Scientist: The target is a sulfotransferase family protein from Chromatiaceae: MIGIYHQFIFVHIPKTAGNALQSVLSSYSEDAIVVGDNKDGVHRFGLYSAYGTVKHSTLADYLAALGPESFWSKRKFACVRNPWERAISFYFSPHRGCDTWDRNEFIRLLDEIHPMTTYLRLPIDTAGTRPDHNLDLIIRYEQLNKDFSRLCDILDIAGGSLPILNQGSRQPYFDYYDPELVQIVADRFREDIEVFGYEFEPCNRKPA

The starting minibinder is: MKITNAIAATAIKKDGELYLQVNSRGVPFDIYKVAALAYEKFKEIEEEGEYDVVIFIDENGDPIYEPYEEGKFLYKLIRQ

Predicted structure:
Amino acid sequence: MIGIYHQFIFVHIPKTAGNALQSVLSSYSEDAIVVGDNKDGVHRFGLYSAYGTVKHSTLADYLAALGPESFWSKRKFACVRNPWERAISFYFSPHRGCDTWDRNEFIRLLDEIHPMTTYLRLPIDTAGTRPDHNLDLIIRYEQLNKDFSRLCDILDIAGGSLPILNQGSRQPYFDYYDPELVQIVADRFREDIEVFGYEFEPCNRKPA
Amino acid sequence: MKITNAIAATAIKKDGELYLQVNSRGVPFDIYKVAALAYEKFKEIEEEGEYDVVIFIDENGDPIYEPYEEGKFLYKLIRQ
Repeated sequence: MIGIYHQFIFVHIPKTAGNALQSVLSSYSEDAIVVGDNKDGVHRFGLYSAYGTVKHSTLADYLAALGPESFWSKRKFACVRNPWERAISFYFSPHRGCDTWDRNEFIRLLDEIHPMTTYLRLPIDTAGTRPDHNLDLIIRYEQLNKDFSRLCDILDIAGGSLPILNQGSRQPYFDYYDPELVQIVADRFREDIEVFGYEFEPCNRKPA
Repeated sequence: MKITNAIAATAIKKDGELYLQVNSRGVPFDIYKVAALAYEKFKEIEEEGEYDVVIFIDENGDPIYEPYEEGKFLYKLIRQ
């Protein structure tokens, strides 16, 4: 999502609360929404910018579309989420139409999930470059309201309240895991864990 | 139900797709309801082009579907 007047780039990494941010930031963006009969039963929409970028465009896509001068002049931010929780969110995504747990199906799904760092990597990055260094702000799903308030201060916008999206009665994400599965997901998303500093922690880091 | 604001938008028909560019200038609105309203009102547009629209907003930030003058809720302007 591009804000021309407000000078921002929002990289919408899938399953990180990006739909909630997108719905509020639409008031500050010149991007067009893709209008259609969404039969998925999920409150989501596509985006299309005047530069040809779309909802899940990467930082590299924005650099190519905007050019260096326009790209580097803008504040760049993304939402991130605990990789173990994000993977569960993918599995139970409404467009998959799956409401029953199947451990082997979950393991097969992991190959279809792009690490969050793939959305943030630029062509100029060297082997020693951390992809999060390409952002001016990281918005953590686990501190969403706090980090969104910081974003609004940086952009000098009123912002308002974030909508409550995708809140369900689903079990806590850690209830789906055994020690082997924890390690399988950790191996798949090693860079995300290292770059963003995540741990697999039941209950101890969430508010009451 | 009271109209408290109006949002300027552009509906765009291009390559068989319908897009809505909303210029709310920070006025809060429910994007999902606005997208649903745009689909209902513009789904039958066949002619390629850009259409200026006005979306009426109530005191809760919700888009108002009621025609305010015999179905003149949305209209086309041809850009020069």

Colleague: All structures and binding changes here are computed predictions, not laboratory measurements.

Scientist: Binder loop residue Gly16 has no steady target contact. Would Gly16Asn bind weaker or stronger?

Colleague: Weaker, the prediction says, so the parent sequence stays. The mutant cannot be placed reliably on the target, leaving no contacts to explain why.

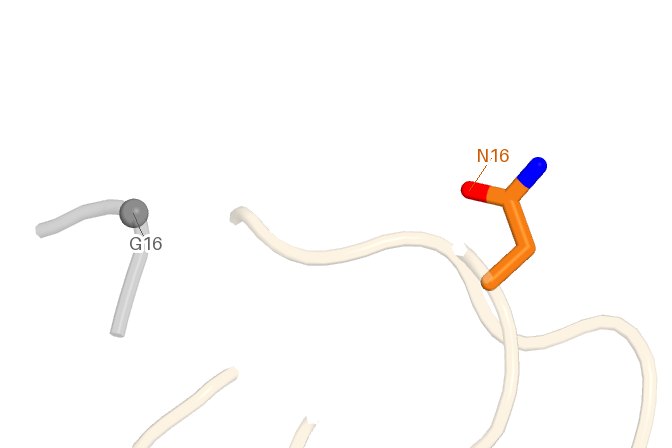
Gly16Asn overlaid on the parent's pose, with the old residue gray and the new orange; target residues, otherwise blue, are too distant to appear. These views use one predicted model apiece and draw its polar contacts as dashes; some don't hold up in repeat predictions, and the text doesn't count them.

Scientist: Glu46, in a binder loop, also lacks steady contact. Would I regret ordering Glu46Pro?

Colleague: No, predicted binding improves greatly, and this becomes the parent sequence. Pro46 makes no steady contact either, but binder Glu17 now meets target Val34, and binder Tyr39 trades target Asp37 for Lys39 and Asp40. Binder Ser24 loses one hydrogen bond to target Ser27. Proline restricts the backbone, so it may help by stiffening the loop.

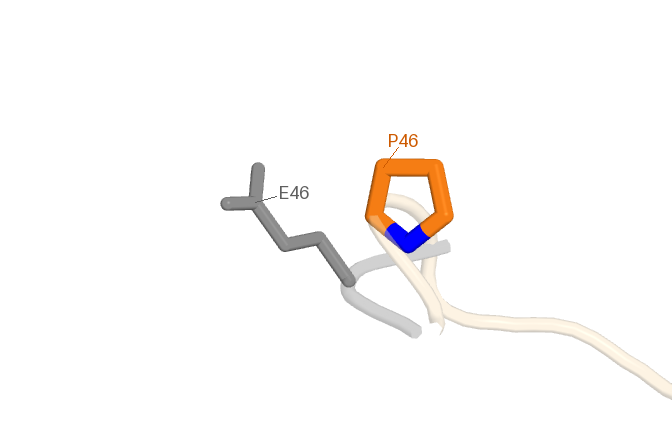
Glu46Pro, with no target residue close enough to draw.

Scientist: Binder Leu20 pairs its strand backbone with target Ile33. On the binder's helix, Tyr32 hydrogen-bonds to target Asn19 and rests against Phe45 and Leu165. Is Leu20Met with Tyr32Asp beneficial?

Colleague: No, it is predicted to be very detrimental. No convincing complex emerges. Aspartate may suit those hydrophobic neighbours poorly, but either mutation could be responsible.

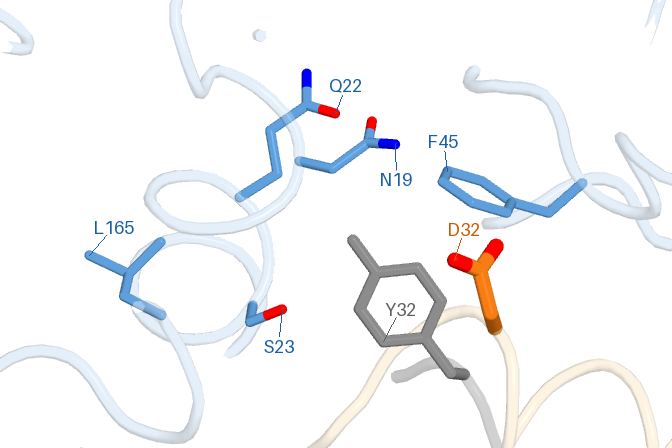
Tyr32Asp with target Asn19, Gln22, Ser23, Phe45 and Leu165.

Scientist: Binder Gly16 now grazes target Gly36 and Asp37, while the helix's Lys41 has no steady contact. Is Gly16Asn with Lys41Met weaker or stronger?

Colleague: Stronger, as modelled, and both join the parent sequence. Asn16 hydrogen-bonds to target Asp37, while Met41 stays off the interface. That bond may help, but Gly16Asn alone hurt the starting design, so Met41 or the Pro46 background could matter.

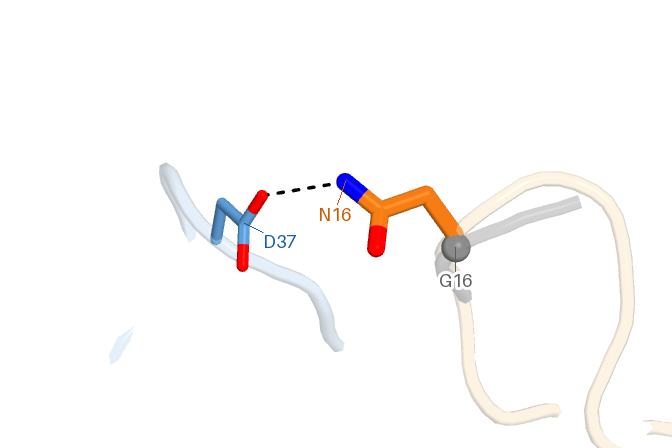
Gly16Asn with target Asp37.

Scientist: Would I regret Leu74Gln, at a binder loop position without steady target contact?

Colleague: Not really; predicted binding is about unchanged, so the parent sequence stays. Glutamine doesn't engage the target either.

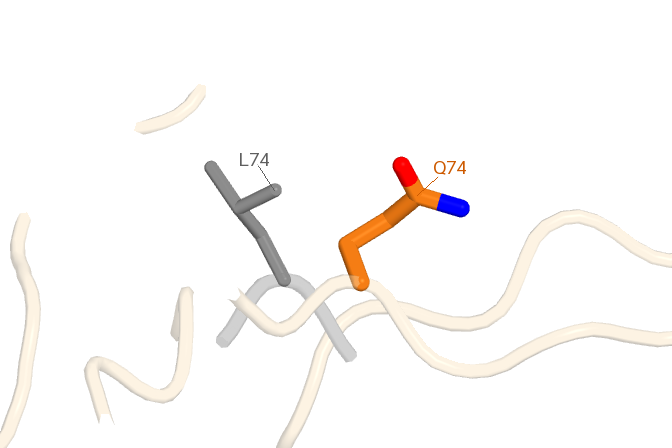
Leu74Gln, with no target residue within drawing range.

Scientist: Binder Asn16 bonds to target Asp37, and the helix's Phe42 lies against target Gly36 and Asp37. Can Asn16Gly with Phe42Trp be regarded as beneficial?

Colleague: No, it is predicted to be inconsequential and isn't kept. Gly16 only brushes Gly36, while tryptophan preserves phenylalanine's contacts. Either the hydrogen bond is worth little or the larger ring compensates for its loss.

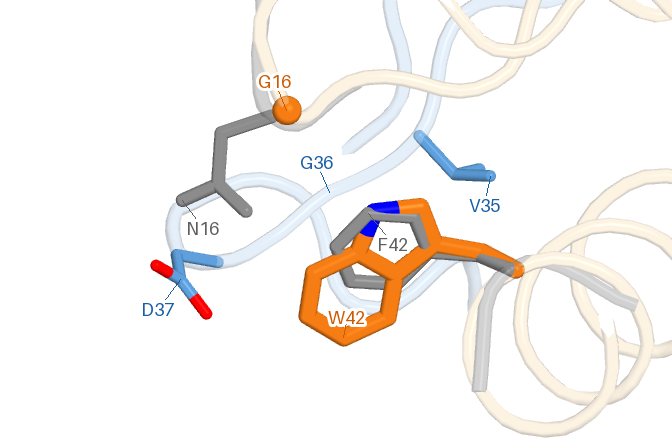
Phe42Trp and Asn16Gly with target Val35, Gly36 and Asp37.

Scientist: Binder loop residue Ile64 makes no lasting target contact. Would Ile64Thr bind weaker or stronger?

Colleague: Probably neither; the predictions are roughly equal. Threonine also stays off the target. Binder Gln21 stops packing against target Ala32, apparently at little cost.

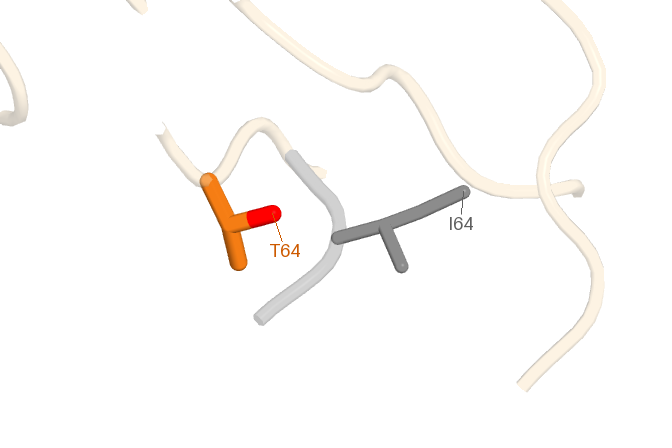
Ile64Thr, with the parent overlaid on the mutant's pose and no target residue nearby.

Scientist: Binder Leu20 and loop residue Val27 make backbone hydrogen bonds to target Ile33 and Ser27, respectively. Would I regret Leu20Arg with Val27Leu?

Colleague: Probably; computed binding gets far worse. The binder has no dependable placement. Both new residues could still form backbone bonds, so I suspect side-chain charge or bulk disturbs the packing that positions them.

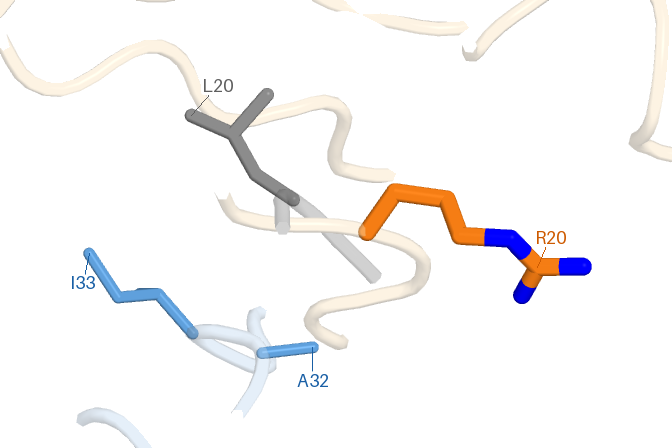
Leu20Arg overlaid on the parent's pose, with target Ala32 and Ile33.

Scientist: Glu40, on the binder's helix, has no steady target partner. Is Glu40Lys beneficial?

Colleague: No, it is inconsequential in the prediction. Lysine finds no partner either, which probably explains why reversing the charge is tolerated.

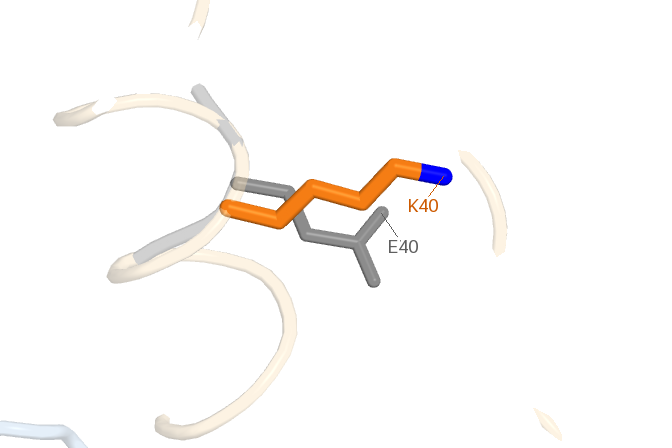
Glu40Lys, with no target residue near enough to show.

Scientist: Binder loop residue Phe29 rests against Ser26 and Ser27 on a target helix. Would Phe29Val be weaker or stronger?

Colleague: Far weaker, by the prediction. Valine only skims Ser27, and binder Tyr39 loses target Lys39. The broad ring probably covers this helical surface in a way that a short, branched side chain cannot.

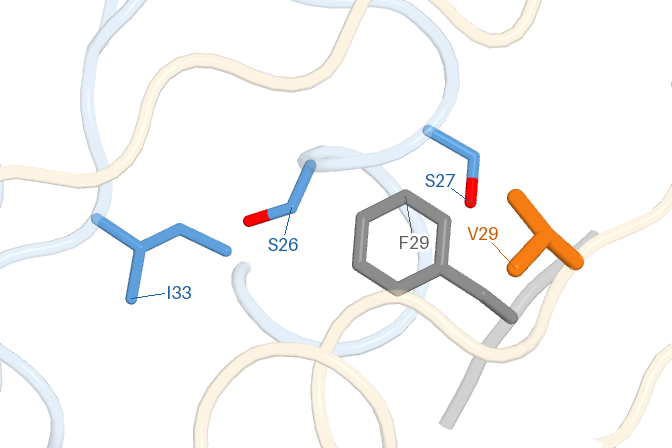
Phe29Val with target Ser26, Ser27 and Ile33.

Scientist: Target Ile33 meets both binder Leu20's backbone and Val34 on the binder's helix. Would I regret ordering Leu20Gly with Val34Arg?

Colleague: Probably; predicted binding falls sharply. No trustworthy arrangement appears. Glycine may loosen the strand, and arginine brings bulk and charge beside a hydrophobic residue, but their effects can't be separated.

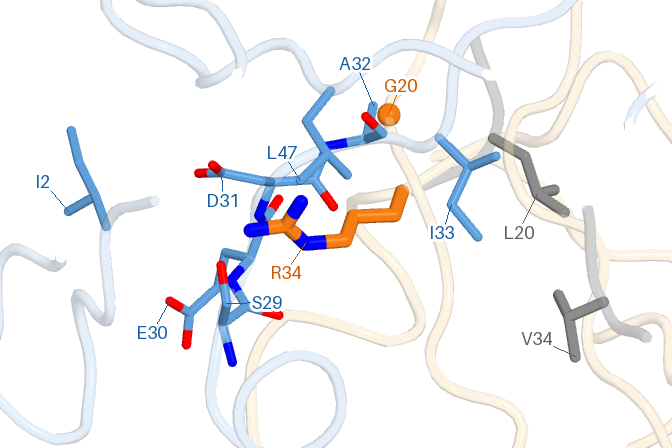
Leu20Gly and Val34Arg overlaid on the parent's pose, with target residues including Ala32, Ile33 and Leu47.

Scientist: Binder strand residue Val22 grazes target Ser29 and Ile33, while the helix's Ile31 nestles among target Ser23, Ser26, Ile33 and Phe45. Is Val22Leu with Ile31Val beneficial?

Colleague: No, the modelled effect is negligible, and neither is kept. Both retain their contacts, and binder Phe29 gains a backbone hydrogen bond to target Ser27. These conservative hydrophobic swaps seem to preserve the fit.

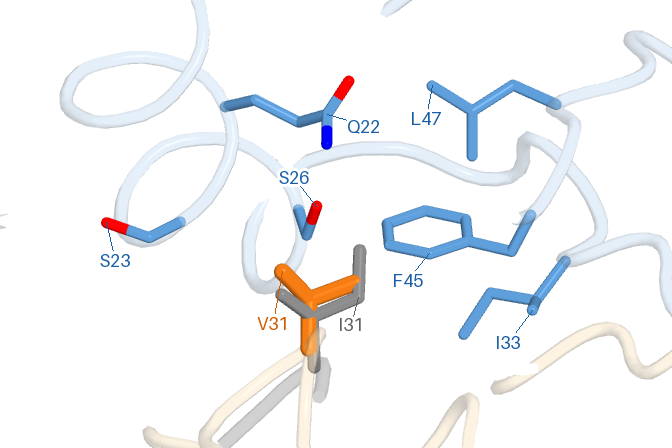
Ile31Val with target Gln22, Ser23, Ser26, Ile33, Phe45 and Leu47.

Scientist: Binder Phe42 covers target Gly36 and Asp37. Would Phe42Gln bind weaker or stronger?

Colleague: Probably neither; expected binding is similar. Glutamine only brushes target Val35, and binder Glu17 and Leu18 lose their packing against target Val34 and Val35. The ring appears dispensable, though the contacts don't explain why these losses cost so little.

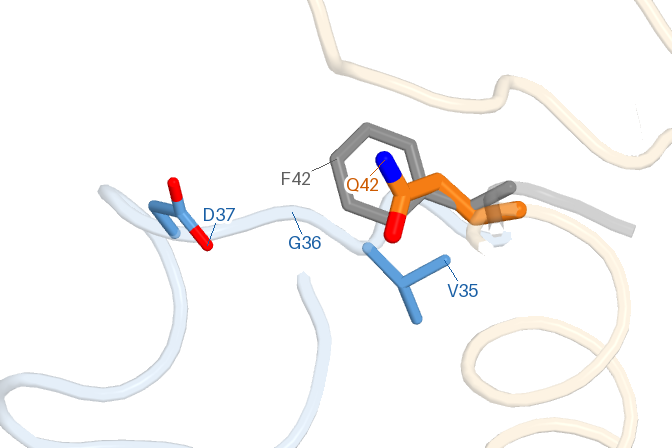
Phe42Gln with target Val35, Gly36 and Asp37.

Scientist: On the binder's strands, Thr10 has no steady contact and Val22 lightly touches target Ser29 and Ile33. Would I regret Thr10Lys with Val22Pro?

Colleague: Not really; predicted binding holds level, and the parent sequence stays. Lys10 remains off the target, and Pro22 grazes target Ser29, Glu30 and Asp31. Binder Tyr19 picks up target Ala32, and binder Arg25 reaches target Tyr5. Proline may be tolerated because position 22 lies beyond the stretch paired with the target.

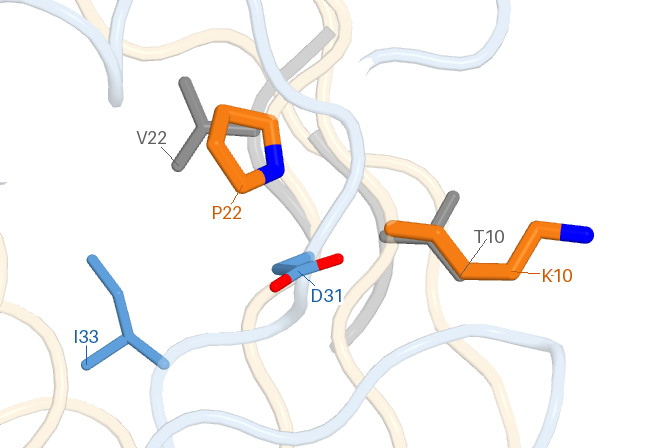
Val22Pro and Thr10Lys with target Asp31 and Ile33.

Scientist: Binder Leu20 pairs with target Ile33, and binder Tyr32 leans on target Phe45. Can Leu20Gln with Tyr32Gln be regarded as beneficial?

Colleague: No, it is computed to be highly detrimental. The binder's position becomes uncertain. Glutamine may poorly replace the hydrophobic packing at either site, or both.

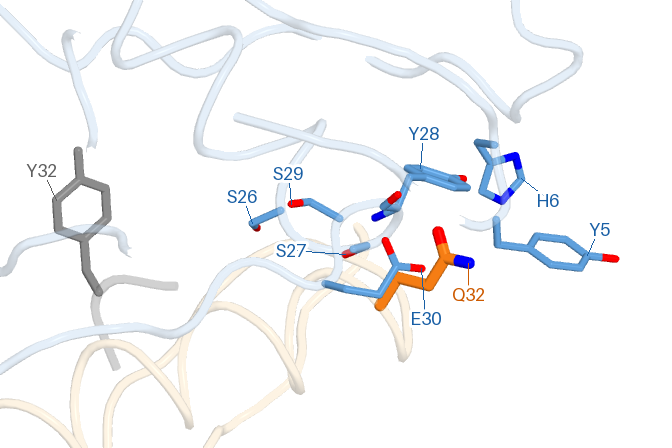
Tyr32Gln overlaid on the parent's pose, with target residues including Tyr5, Ser26, Ser27 and Tyr28.

Scientist: Binder Ile31 sits against target Ser23, Ser26, Ile33 and Phe45. Would Ile31Leu be weaker or stronger?

Colleague: Probably neither; they are predicted to be about equal. Leucine keeps those contacts and adds target Gln22, suggesting this site accepts several aliphatic shapes.

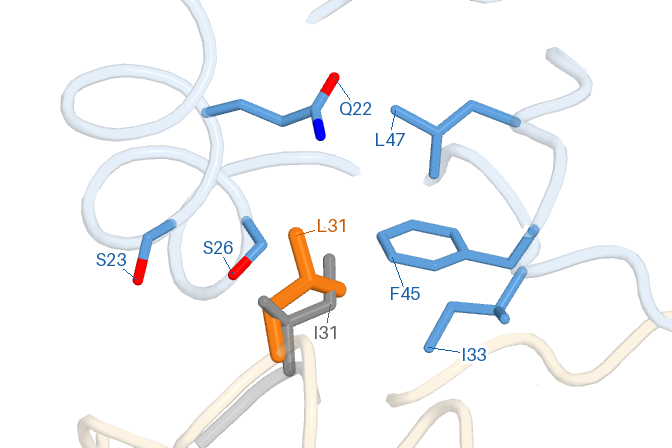
Ile31Leu with target Gln22, Ser23, Ser26, Ile33, Phe45 and Leu47.

Scientist: Which design is best overall?

Colleague: The one carrying Gly16Asn, Lys41Met and Glu46Pro, predicted to bind far better than the start, with a confidently modelled interface: MKITNAIAATAIKKDNELYLQVNSRGVPFDIYKVAALAYEMFKEIPEEGEYDVVIFIDENGDPIYEPYEEGKFLYKLIRQ

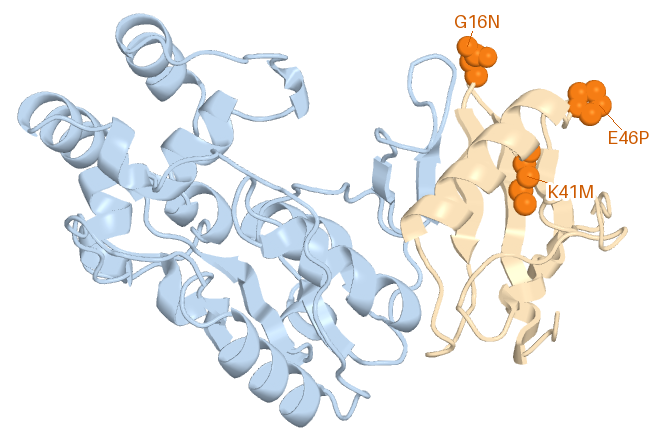
The final complex, with the target pale blue, the binder pale orange and side chains that differ from the start as orange spheres.

Scientist: What does this target want from a binder?

Colleague: The predictions favor a strand that pairs with the target's own, through backbone bonds from binder Leu18 and Leu20 to target Val35 and Ile33. Nearby, binder Glu17 forms a salt bridge with target Lys39, and binder Asn16 bonds to target Asp37, though that bond may be optional. A binder loop holds target Ser27 through hydrogen bonds and appears to need a large side chain such as Phe29.

On the binder's helix, they favor an aliphatic residue at 31, with Tyr32 and Val34, over target Ile33 and Phe45, while binder Tyr39 spans target Val35, Lys39 and Asp40. Binder position 42 is permissive, and proline is favored at 46 despite making no steady contact. Avoid shrinking Phe29 to valine, and be wary of replacing Leu20 or putting polar residues at 32 and 34: every such mutant is predicted to bind far worse, although only Phe29Val is seen in isolation.